# Antibody Fv designs against a DoxX family membrane protein

The target was a DoxX family membrane protein from Gleimia hominis: MLSKLTDFAGRLAVAPILIVGAKSALDNAEALAPMIKKQMEQVGLSDLPVEASSLVKFNAYAQMAGAAALSLGIFKRTAAAGLATSLALTTVAGHQFWSEETEEAANAQKLHFFKNLAMIGYMVSIAGSDK

The starting Fv, numbered sequentially along each chain, was: VH: DVQLQESGPSLVKPSQTLSLTCSVTGDSFRVASLSWIRKFPGNRLEYMGYVNFLGLGQYNPSLKSRISITRDTSKNQYYLDLNSVTTEDTATYYCANWNGYYWGQGTLVTVSA VL: DIVLTQSPATLSVTPGNSVSLSCRASQSIYDDLHWYQQKSHESPRLLIKAASTLRSGIPSRFSGSGSGTDFTLSINSVETEDFGMYFCQQGDKLPYTFGGGTKLEIK

Structure prediction before any mutation:
Amino acid sequence: MLSKLTDFAGRLAVAPILIVGAKSALDNAEALAPMIKKQMEQVGLSDLPVEASSLVKFNAYAQMAGAAALSLGIFKRTAAAGLATSLALTTVAGHQFWSEETEEAANAQKLHFFKNLAMIGYMVSIAGSDK
Amino acid sequence: DVQLQESGPSLVKPSQTLSLTCSVTGDSFRVASLSWIRKFPGNRLEYMGYVNFLGLGQYNPSLKSRISITRDTSKNQYYLDLNSVTTEDTATYYCANWNGYYWGQGTLVTVSA
Amino acid sequence: DIVLTQSPATLSVTPGNSVSLSCRASQSIYDDLHWYQQKSHESPRLLIKAASTLRSGIPSRFSGSGSGTDFTLSINSVETEDFGMYFCQQGDKLPYTFGGGTKLEIK
């Protein structure tokens, strides 16, 4: 009984940041597209026949669906695994603190990177649970 | 702070392979991807290619059959190999991080019989 | 390949005056254009990233503008240390390419 309540509270606690972040990405997909295009080039995916803005939108919708499923306890292990994957890709693409010109900019990105890493760790914990 | 330094032979014979090393010192984690650029006599710059943070090379198509850019993360070194050189490959060779913030001092390589 | 055309090839200026250097791309490169300075016997030095972003440590007399195909590097009140070569470089599409350069020299 108590463990079910604390598990539920934990899952609810992460949903707002996922939904707020996904909505921001949807609203700014065209502005984010150049950055995503450059990241795709770096990993050798520049030849894919998809618009970078469409990838941003698709990932945002997937994050919203995952957050909803996680909040409702529906397919929560699968939702957590998907969210962990999406967060890992987003974190590497968007918070490369090692690429920043100045130490001030790098420190700002480092904080976001490790906050996302903590959320990924929580998602992995849910994905690997027996319950 | 990051410092880049090119090293290698200054004279290479035609048909041989030009091999250069770029050594990275200081905050080497800031150099995840590294580029090679060359400057010909007459002030023309050519972007040769880069090796990304995964160790994959992305090359100028005009050089793709002859070029290899690799890395050794344990030594903080990056390598340029250019095969089958001709006198037209005579240039000053630079290494630079992919974002262009840090450049080596350059090394002149002359290809001559 | 995307061709970058820089003009003029040589620009003579008296220190204290202002100048503008042009770079024109053969197709739209959005804002993915970068400006470098190279003095005699030195390596290229990044001045402006992404058309208009001044690199930390570069004097504020340097500025960049433009998008699409037409880009401008401006130097207000040229100083004696500013003489040398200036190159534009596009990063939109591989292979990345450089312009032919503009030589800034004392009048």

All structures and binding effects described here were computed, and none were measured.

## 1. Heavy-chain Y50V and L56P, light-chain L94G and Y96I

This mutant was a poorer predicted binder than the starting design. Heavy-chain Tyr50 and light-chain Tyr96 had hydrogen-bonded to target Glu41, and light-chain Leu94 had packed against it, while heavy-chain Leu56 only grazed target Val43. The mutant could not be placed reliably, but losing the hydroxyls and packing around Glu41 together was a plausible cause.

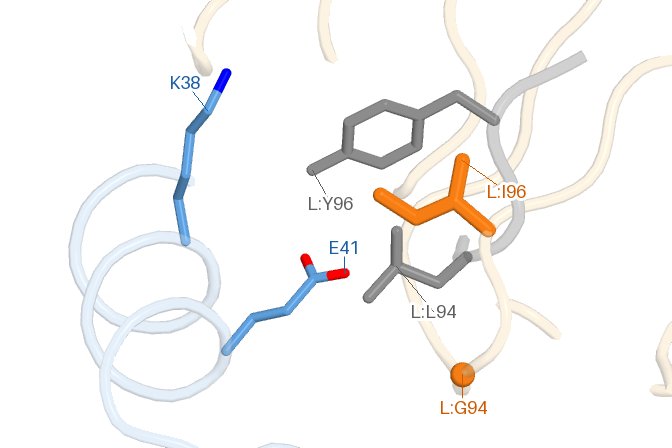
Light-chain Y96I and L94G are shown near target Lys38 and Glu41, with old side chains in gray, new ones in orange and target residues in blue. Only one of the repeated predictions is pictured each time, with dashes for its possible hydrogen bonds; the text goes by what most predictions agree on, which may be fewer bonds.

## 2. Heavy-chain R30G, S33N and Y101H, light-chain R55H

The predicted effect of these swaps was negative. Heavy-chain Arg30 had hydrogen-bonded to the backbone of target Glu100 and Glu101, and heavy-chain Tyr101 had rested against Glu101. Light-chain Arg55 had only brushed that glutamate, and heavy-chain Ser33 had no stable partner. No dependable model emerged, though removing both arginines probably suited this acidic loop badly.

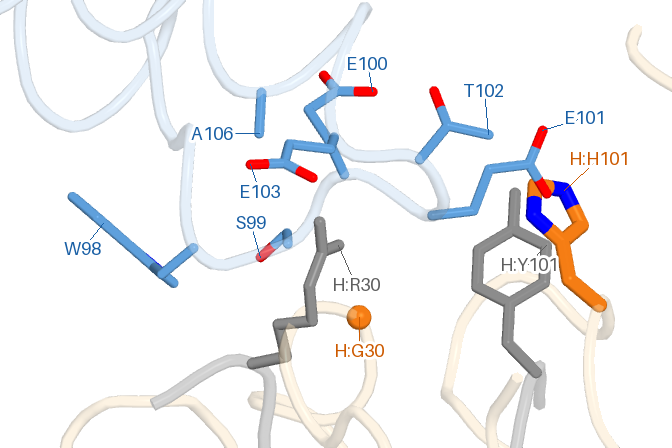
Heavy-chain R30G and Y101H are shown with the target stretch from Trp98 to Glu103.

## 3. Heavy-chain S33G, L54I and Y102K

The mutant came out behind in the prediction. Heavy-chain Leu54 had lightly touched target Val43, while Ser33 and Tyr102 made no lasting contact. The mutant's binding position was uncertain, and the old contacts did not explain the loss.

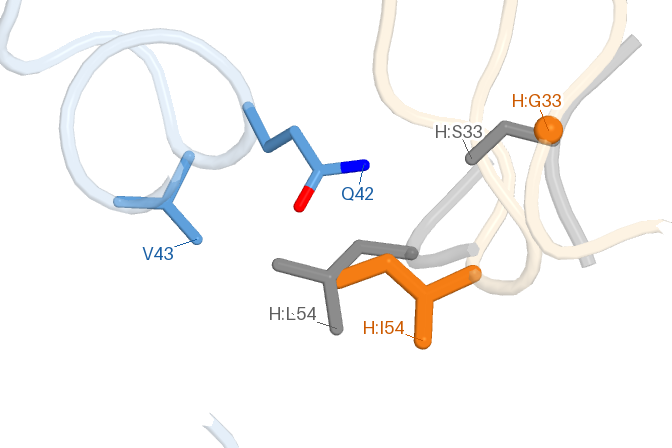
Heavy-chain L54I and S33G are shown near target Gln42 and Val43.

## 4. Heavy-chain A32L

This swap alone was expected to reduce affinity. Heavy-chain Ala32 had packed against target Trp98, and with leucine there the complex could not be modelled with confidence. The likely reading was that the space beside the indole ring fitted a methyl group but little more.

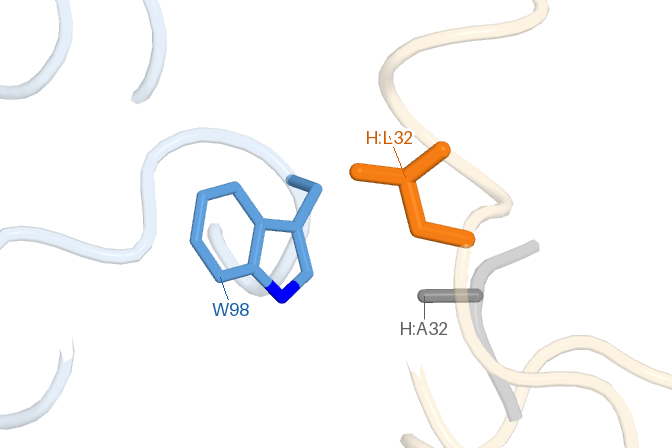
Heavy-chain A32L is shown beside target Trp98.

## 5. Heavy-chain N99R, light-chain R55I and D92E

The modelled interaction got weaker, so the starting design remained the running best. Heavy-chain Asn99 had hydrogen-bonded to the backbone of target Ser99, light-chain Asp92 had formed a salt bridge with target Lys37, and light-chain Arg55 had skimmed target Glu101. The new arrangement was unresolved. Arginine may have been too long for the asparagine's backbone bond, but the swaps were not separated.

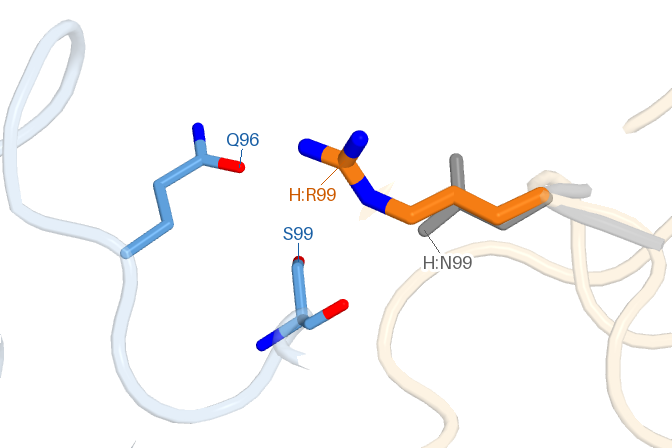
Heavy-chain N99R is shown near target Gln96 and Ser99.

## 6. Heavy-chain F53Y

This mutant came out ahead in the prediction and became the running best. Heavy-chain Phe53 had made only glancing contact with target Gln42. Tyrosine hydrogen-bonded to target Gln39 and Gln96 and packed against Gln42, Val92 and Trp98. The added hydroxyl apparently helped seat the ring in a site that mixed amides with nonpolar side chains.

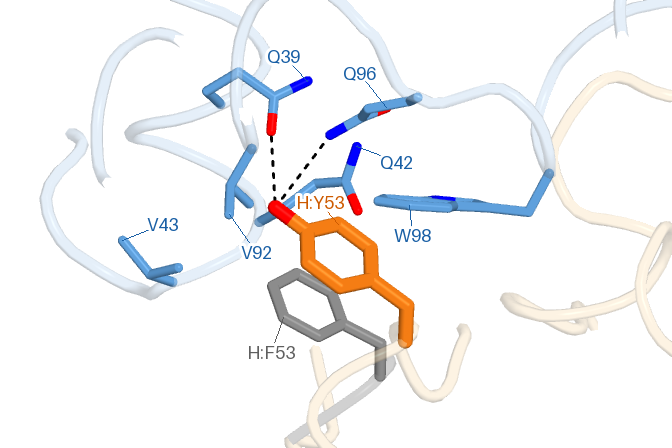
Heavy-chain F53Y is shown among target Gln39, Gln42, Val43, Val92, Gln96 and Trp98.

## 7. Heavy-chain R30G, Y53L and Y101R, light-chain Y30R

The predicted effect was strongly negative. The swaps removed heavy-chain Arg30's bonds to the backbone of target Glu101 and Thr102, the newly seated Tyr53 ring, and Tyr101's packing on target Glu101. Light-chain Tyr30 had lain at the edge of target Lys37, where arginine risked repulsion. With no trustworthy model, the loss could not be assigned to any one swap.

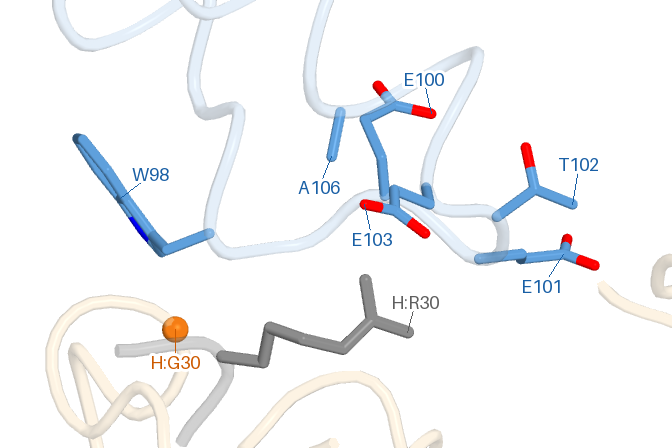
Heavy-chain R30G is shown with target Trp98, Glu100, Glu101, Thr102, Glu103 and Ala106.

## 8. Heavy-chain S33A and N52F, light-chain Y96P

This mutant was a much poorer predicted binder. Heavy-chain Asn52 had packed on target Gln42 and bonded to its backbone, with heavy-chain Ser33 just in reach of the same residue. Light-chain Tyr96 had hydrogen-bonded to target Lys38 and Glu41. The mutant's placement was unreliable, but phenylalanine and proline side chains could not supply those bonds, which probably loosened the hold on this helix.

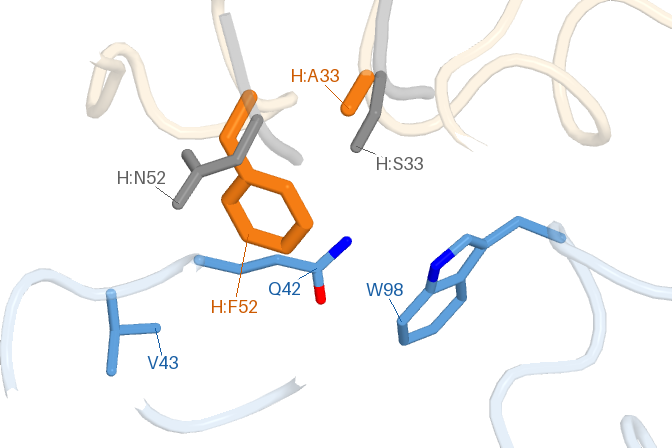
Heavy-chain N52F and S33A are shown near target Gln42, Val43 and Trp98.

## 9. Heavy-chain R30V, N99D and Y101G

The modelled interaction got far weaker. Heavy-chain Arg30, Asn99 and Tyr101 had all held the target loop from Ser99 to Thr102, through backbone hydrogen bonds and packing. No convincing complex was obtained. Stripping those contacts while adding a negative charge near the loop's glutamates was a likely explanation.

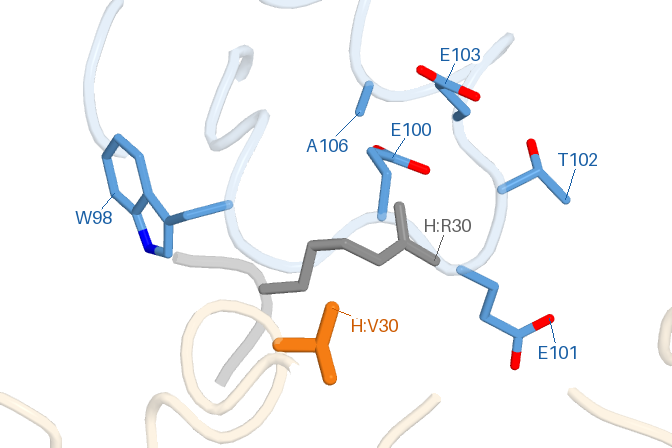
Heavy-chain R30V is shown with target Trp98, Glu100, Glu101, Thr102, Glu103 and Ala106.

## 10. Heavy-chain F29Y, light-chain D32Q and G91D

Together these swaps were expected to enhance affinity, and all were carried forward. The salt bridge to target Lys38 moved from light-chain Asp32 to the new Asp91, which also packed on the lysine, where glycine had offered only a backbone bond. Light-chain Gln32 hydrogen-bonded to Lys38 and packed on target Pro34, which light-chain Tyr30 now reached too.

Heavy-chain Tyr29 gave up the phenylalanine's packing on target Phe97 and only skirted Trp98 and Glu103. Other contacts shifted, including the loss of light-chain Tyr96's bond to Lys38. The closer fit around Lys38 and Pro34 may have outweighed these losses, though no swap was tested alone.

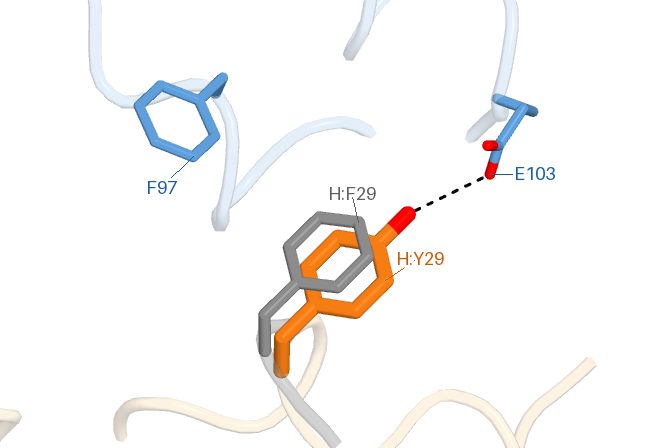
Heavy-chain F29Y is shown near target Phe97 and Glu103.

## 11. Heavy-chain W98L, light-chain D92L and K93P

The mutant was a better predicted binder and took over as the running best. Light-chain Leu92 traded the aspartate's salt bridge with target Lys37 for packing on Pro34 and Lys37, whose ring and long carbon chain offered nonpolar surface. Heavy-chain Leu98 lost the tryptophan's packing on target Lys38 and merely brushed Gln42. Light-chain Pro93, like the lysine before it, hardly met target Glu41.

Farther away, heavy-chain Tyr29 and Arg30 gained packing on target Ala106, while light-chain Ser56 lost its bond to target Glu101. The gain could have reflected local packing or a broader resettling.

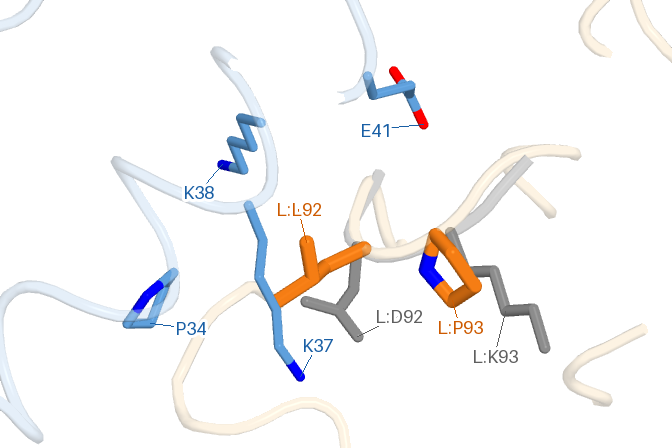
Light-chain D92L and K93P are shown near target Pro34, Lys37, Lys38 and Glu41.

## 12. Heavy-chain L54V and L98I, light-chain Y30F

The prediction put this mutant behind the running best. Light-chain Phe30 kept the tyrosine's packing on target Pro34 but lost both its packing and its hydrogen bond with Lys37, suggesting a role for the hydroxyl. The shorter heavy-chain Val54 no longer reached target Val43, and heavy-chain Ile98 remained marginal at target Gln42. Packing on target Ala106 also disappeared, so the cost may have been shared.

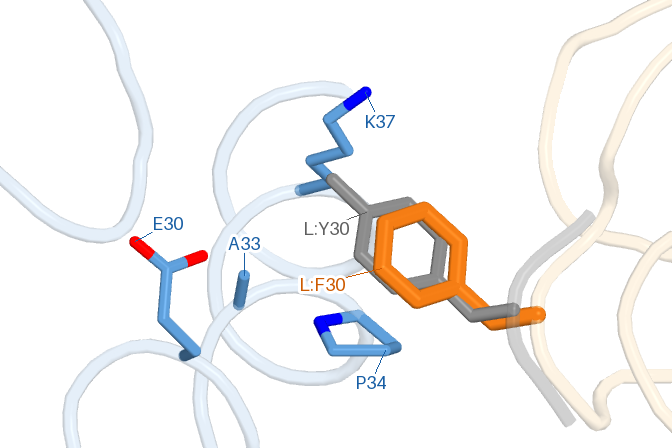
Light-chain Y30F is shown near target Glu30, Ala33, Pro34 and Lys37.

## 13. Heavy-chain Y50L, Y53L and Q58I

The predicted effect was about neutral, and the running best was kept. Heavy-chain Leu50 lost the tyrosine's bond to target Glu41 and its packing on Gln42. Heavy-chain Leu53 only grazed target Trp98, giving up Gln39 and Val92. Heavy-chain Ile58 replaced the glutamine's bonds to the backbone of target Glu41 and Gln42 with packing on Gln42.

Heavy-chain Leu98 now packed on target Gln42 too, and light-chain Tyr96 moved its hydrogen bond there from Glu41. These gains may have offset the losses, and neither replaced tyrosine appeared indispensable in this setting.

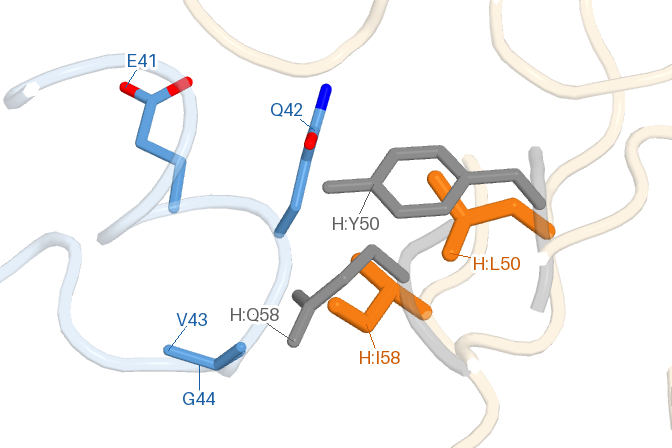
Heavy-chain Q58I and Y50L are shown with target Glu41, Gln42, Val43 and Gly44.

## 14. Heavy-chain V31W, light-chain R55K and Y96S

These swaps were expected to reduce affinity. Light-chain Arg55 had by now packed and formed a salt bridge with target Glu101, whereas lysine scarcely reached it despite having the same charge. Light-chain Ser96 lost the tyrosine's bond and packing at target Glu41. Heavy-chain Trp31 stayed as peripheral to target Trp98 as valine had been, and packing on target Glu103 and Ala106 was lost. The shorter light-chain residues plausibly fell short of their glutamates.

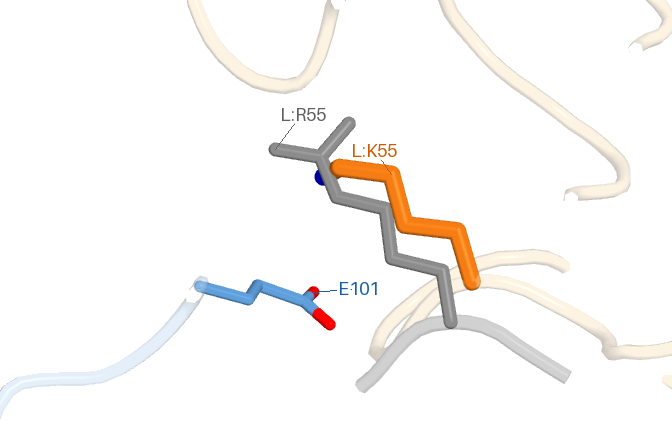
Light-chain R55K is shown beside target Glu101.

## 15. Heavy-chain D27A, S33N, Y50L and Q58I

The modelled interaction got stronger, and this mutant became the running best. Heavy-chain Ala27 removed a negative charge close to target Glu103. Heavy-chain Arg30 now formed a salt bridge with that glutamate, and Tyr29 gained packing on target Lys110. Heavy-chain Ile58 exchanged backbone bonds for packing on target Gln42 and Val43. Heavy-chain Leu50 lost the bond to target Glu41 and only brushed Gln42, while Asn33 lightly touched target Trp98 and Ser99.

Y50L and Q58I had also appeared in the neutral thirteenth mutant. Relieving repulsion, keeping heavy-chain Tyr53 or adding Asn33 could each have made the difference.

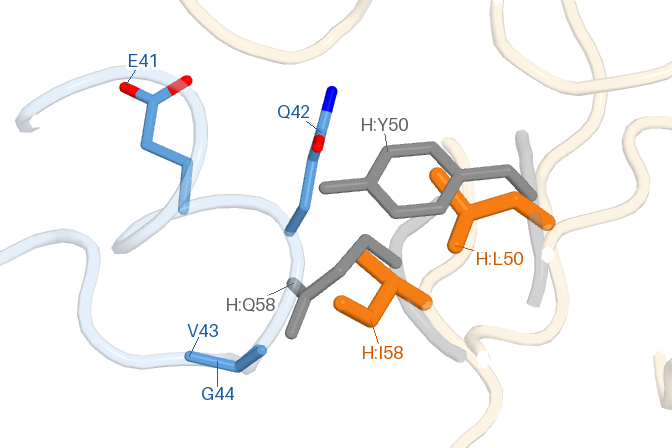
Heavy-chain Q58I and Y50L are shown against target Glu41, Gln42, Val43 and Gly44.

## The final design and what the target favored

The fifteenth mutant was the best overall, a far better predicted binder than the start, with a confidently modelled interface. It carried heavy-chain D27A, F29Y, S33N, Y50L, F53Y, Q58I and W98L, and light-chain D32Q, G91D, D92L and K93P.

Its sequence was: VH: DVQLQESGPSLVKPSQTLSLTCSVTGASYRVANLSWIRKFPGNRLEYMGLVNYLGLGIYNPSLKSRISITRDTSKNQYYLDLNSVTTEDTATYYCANLNGYYWGQGTLVTVSA VL: DIVLTQSPATLSVTPGNSVSLSCRASQSIYDQLHWYQQKSHESPRLLIKAASTLRSGIPSRFSGSGSGTDFTLSINSVETEDFGMYFCQQDLPLPYTFGGGTKLEIK

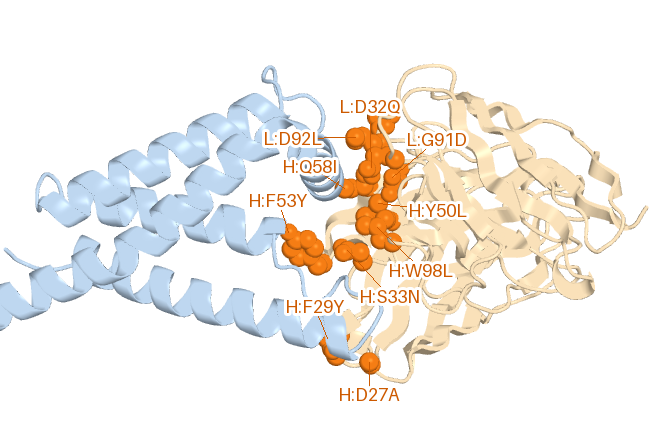
The final complex is shown with the target in pale blue, the binder in pale orange and side chains that differ from the start as orange spheres.

Along the target helix from Pro34 to Val43, the predictions favored nonpolar packing with well-placed polar partners. Light-chain Asp91 and Gln32 engaged target Lys38, while light-chain Tyr30 and Leu92 covered Pro34. Light-chain Leu94 rested on target Glu41. Target Gln42 took hydrogen bonds from light-chain Tyr96 and heavy-chain Asn52, with heavy-chain Leu54, Ile58 and Leu98 packing around it and Val43.

Beside target Trp98, the predictions favored a small residue at heavy-chain 32 and tyrosine over phenylalanine at heavy-chain 53, the only preferences tested by single swaps. Tyr53 ended up packing without its earlier hydrogen bonds. The acidic target stretch beyond suited arginines at heavy-chain 30 and light-chain 55, tyrosines at heavy-chain 29 and 101, and backbone bonding from heavy-chain Asn99.

The predictions argued against enlarging heavy-chain Ala32 and, less directly, against acidic residues near target Glu100 to Glu103. Every mutant that replaced heavy-chain Arg30, Asn99 or Tyr101, or light-chain Arg55 or Tyr96, fell behind in the prediction, although always alongside other swaps.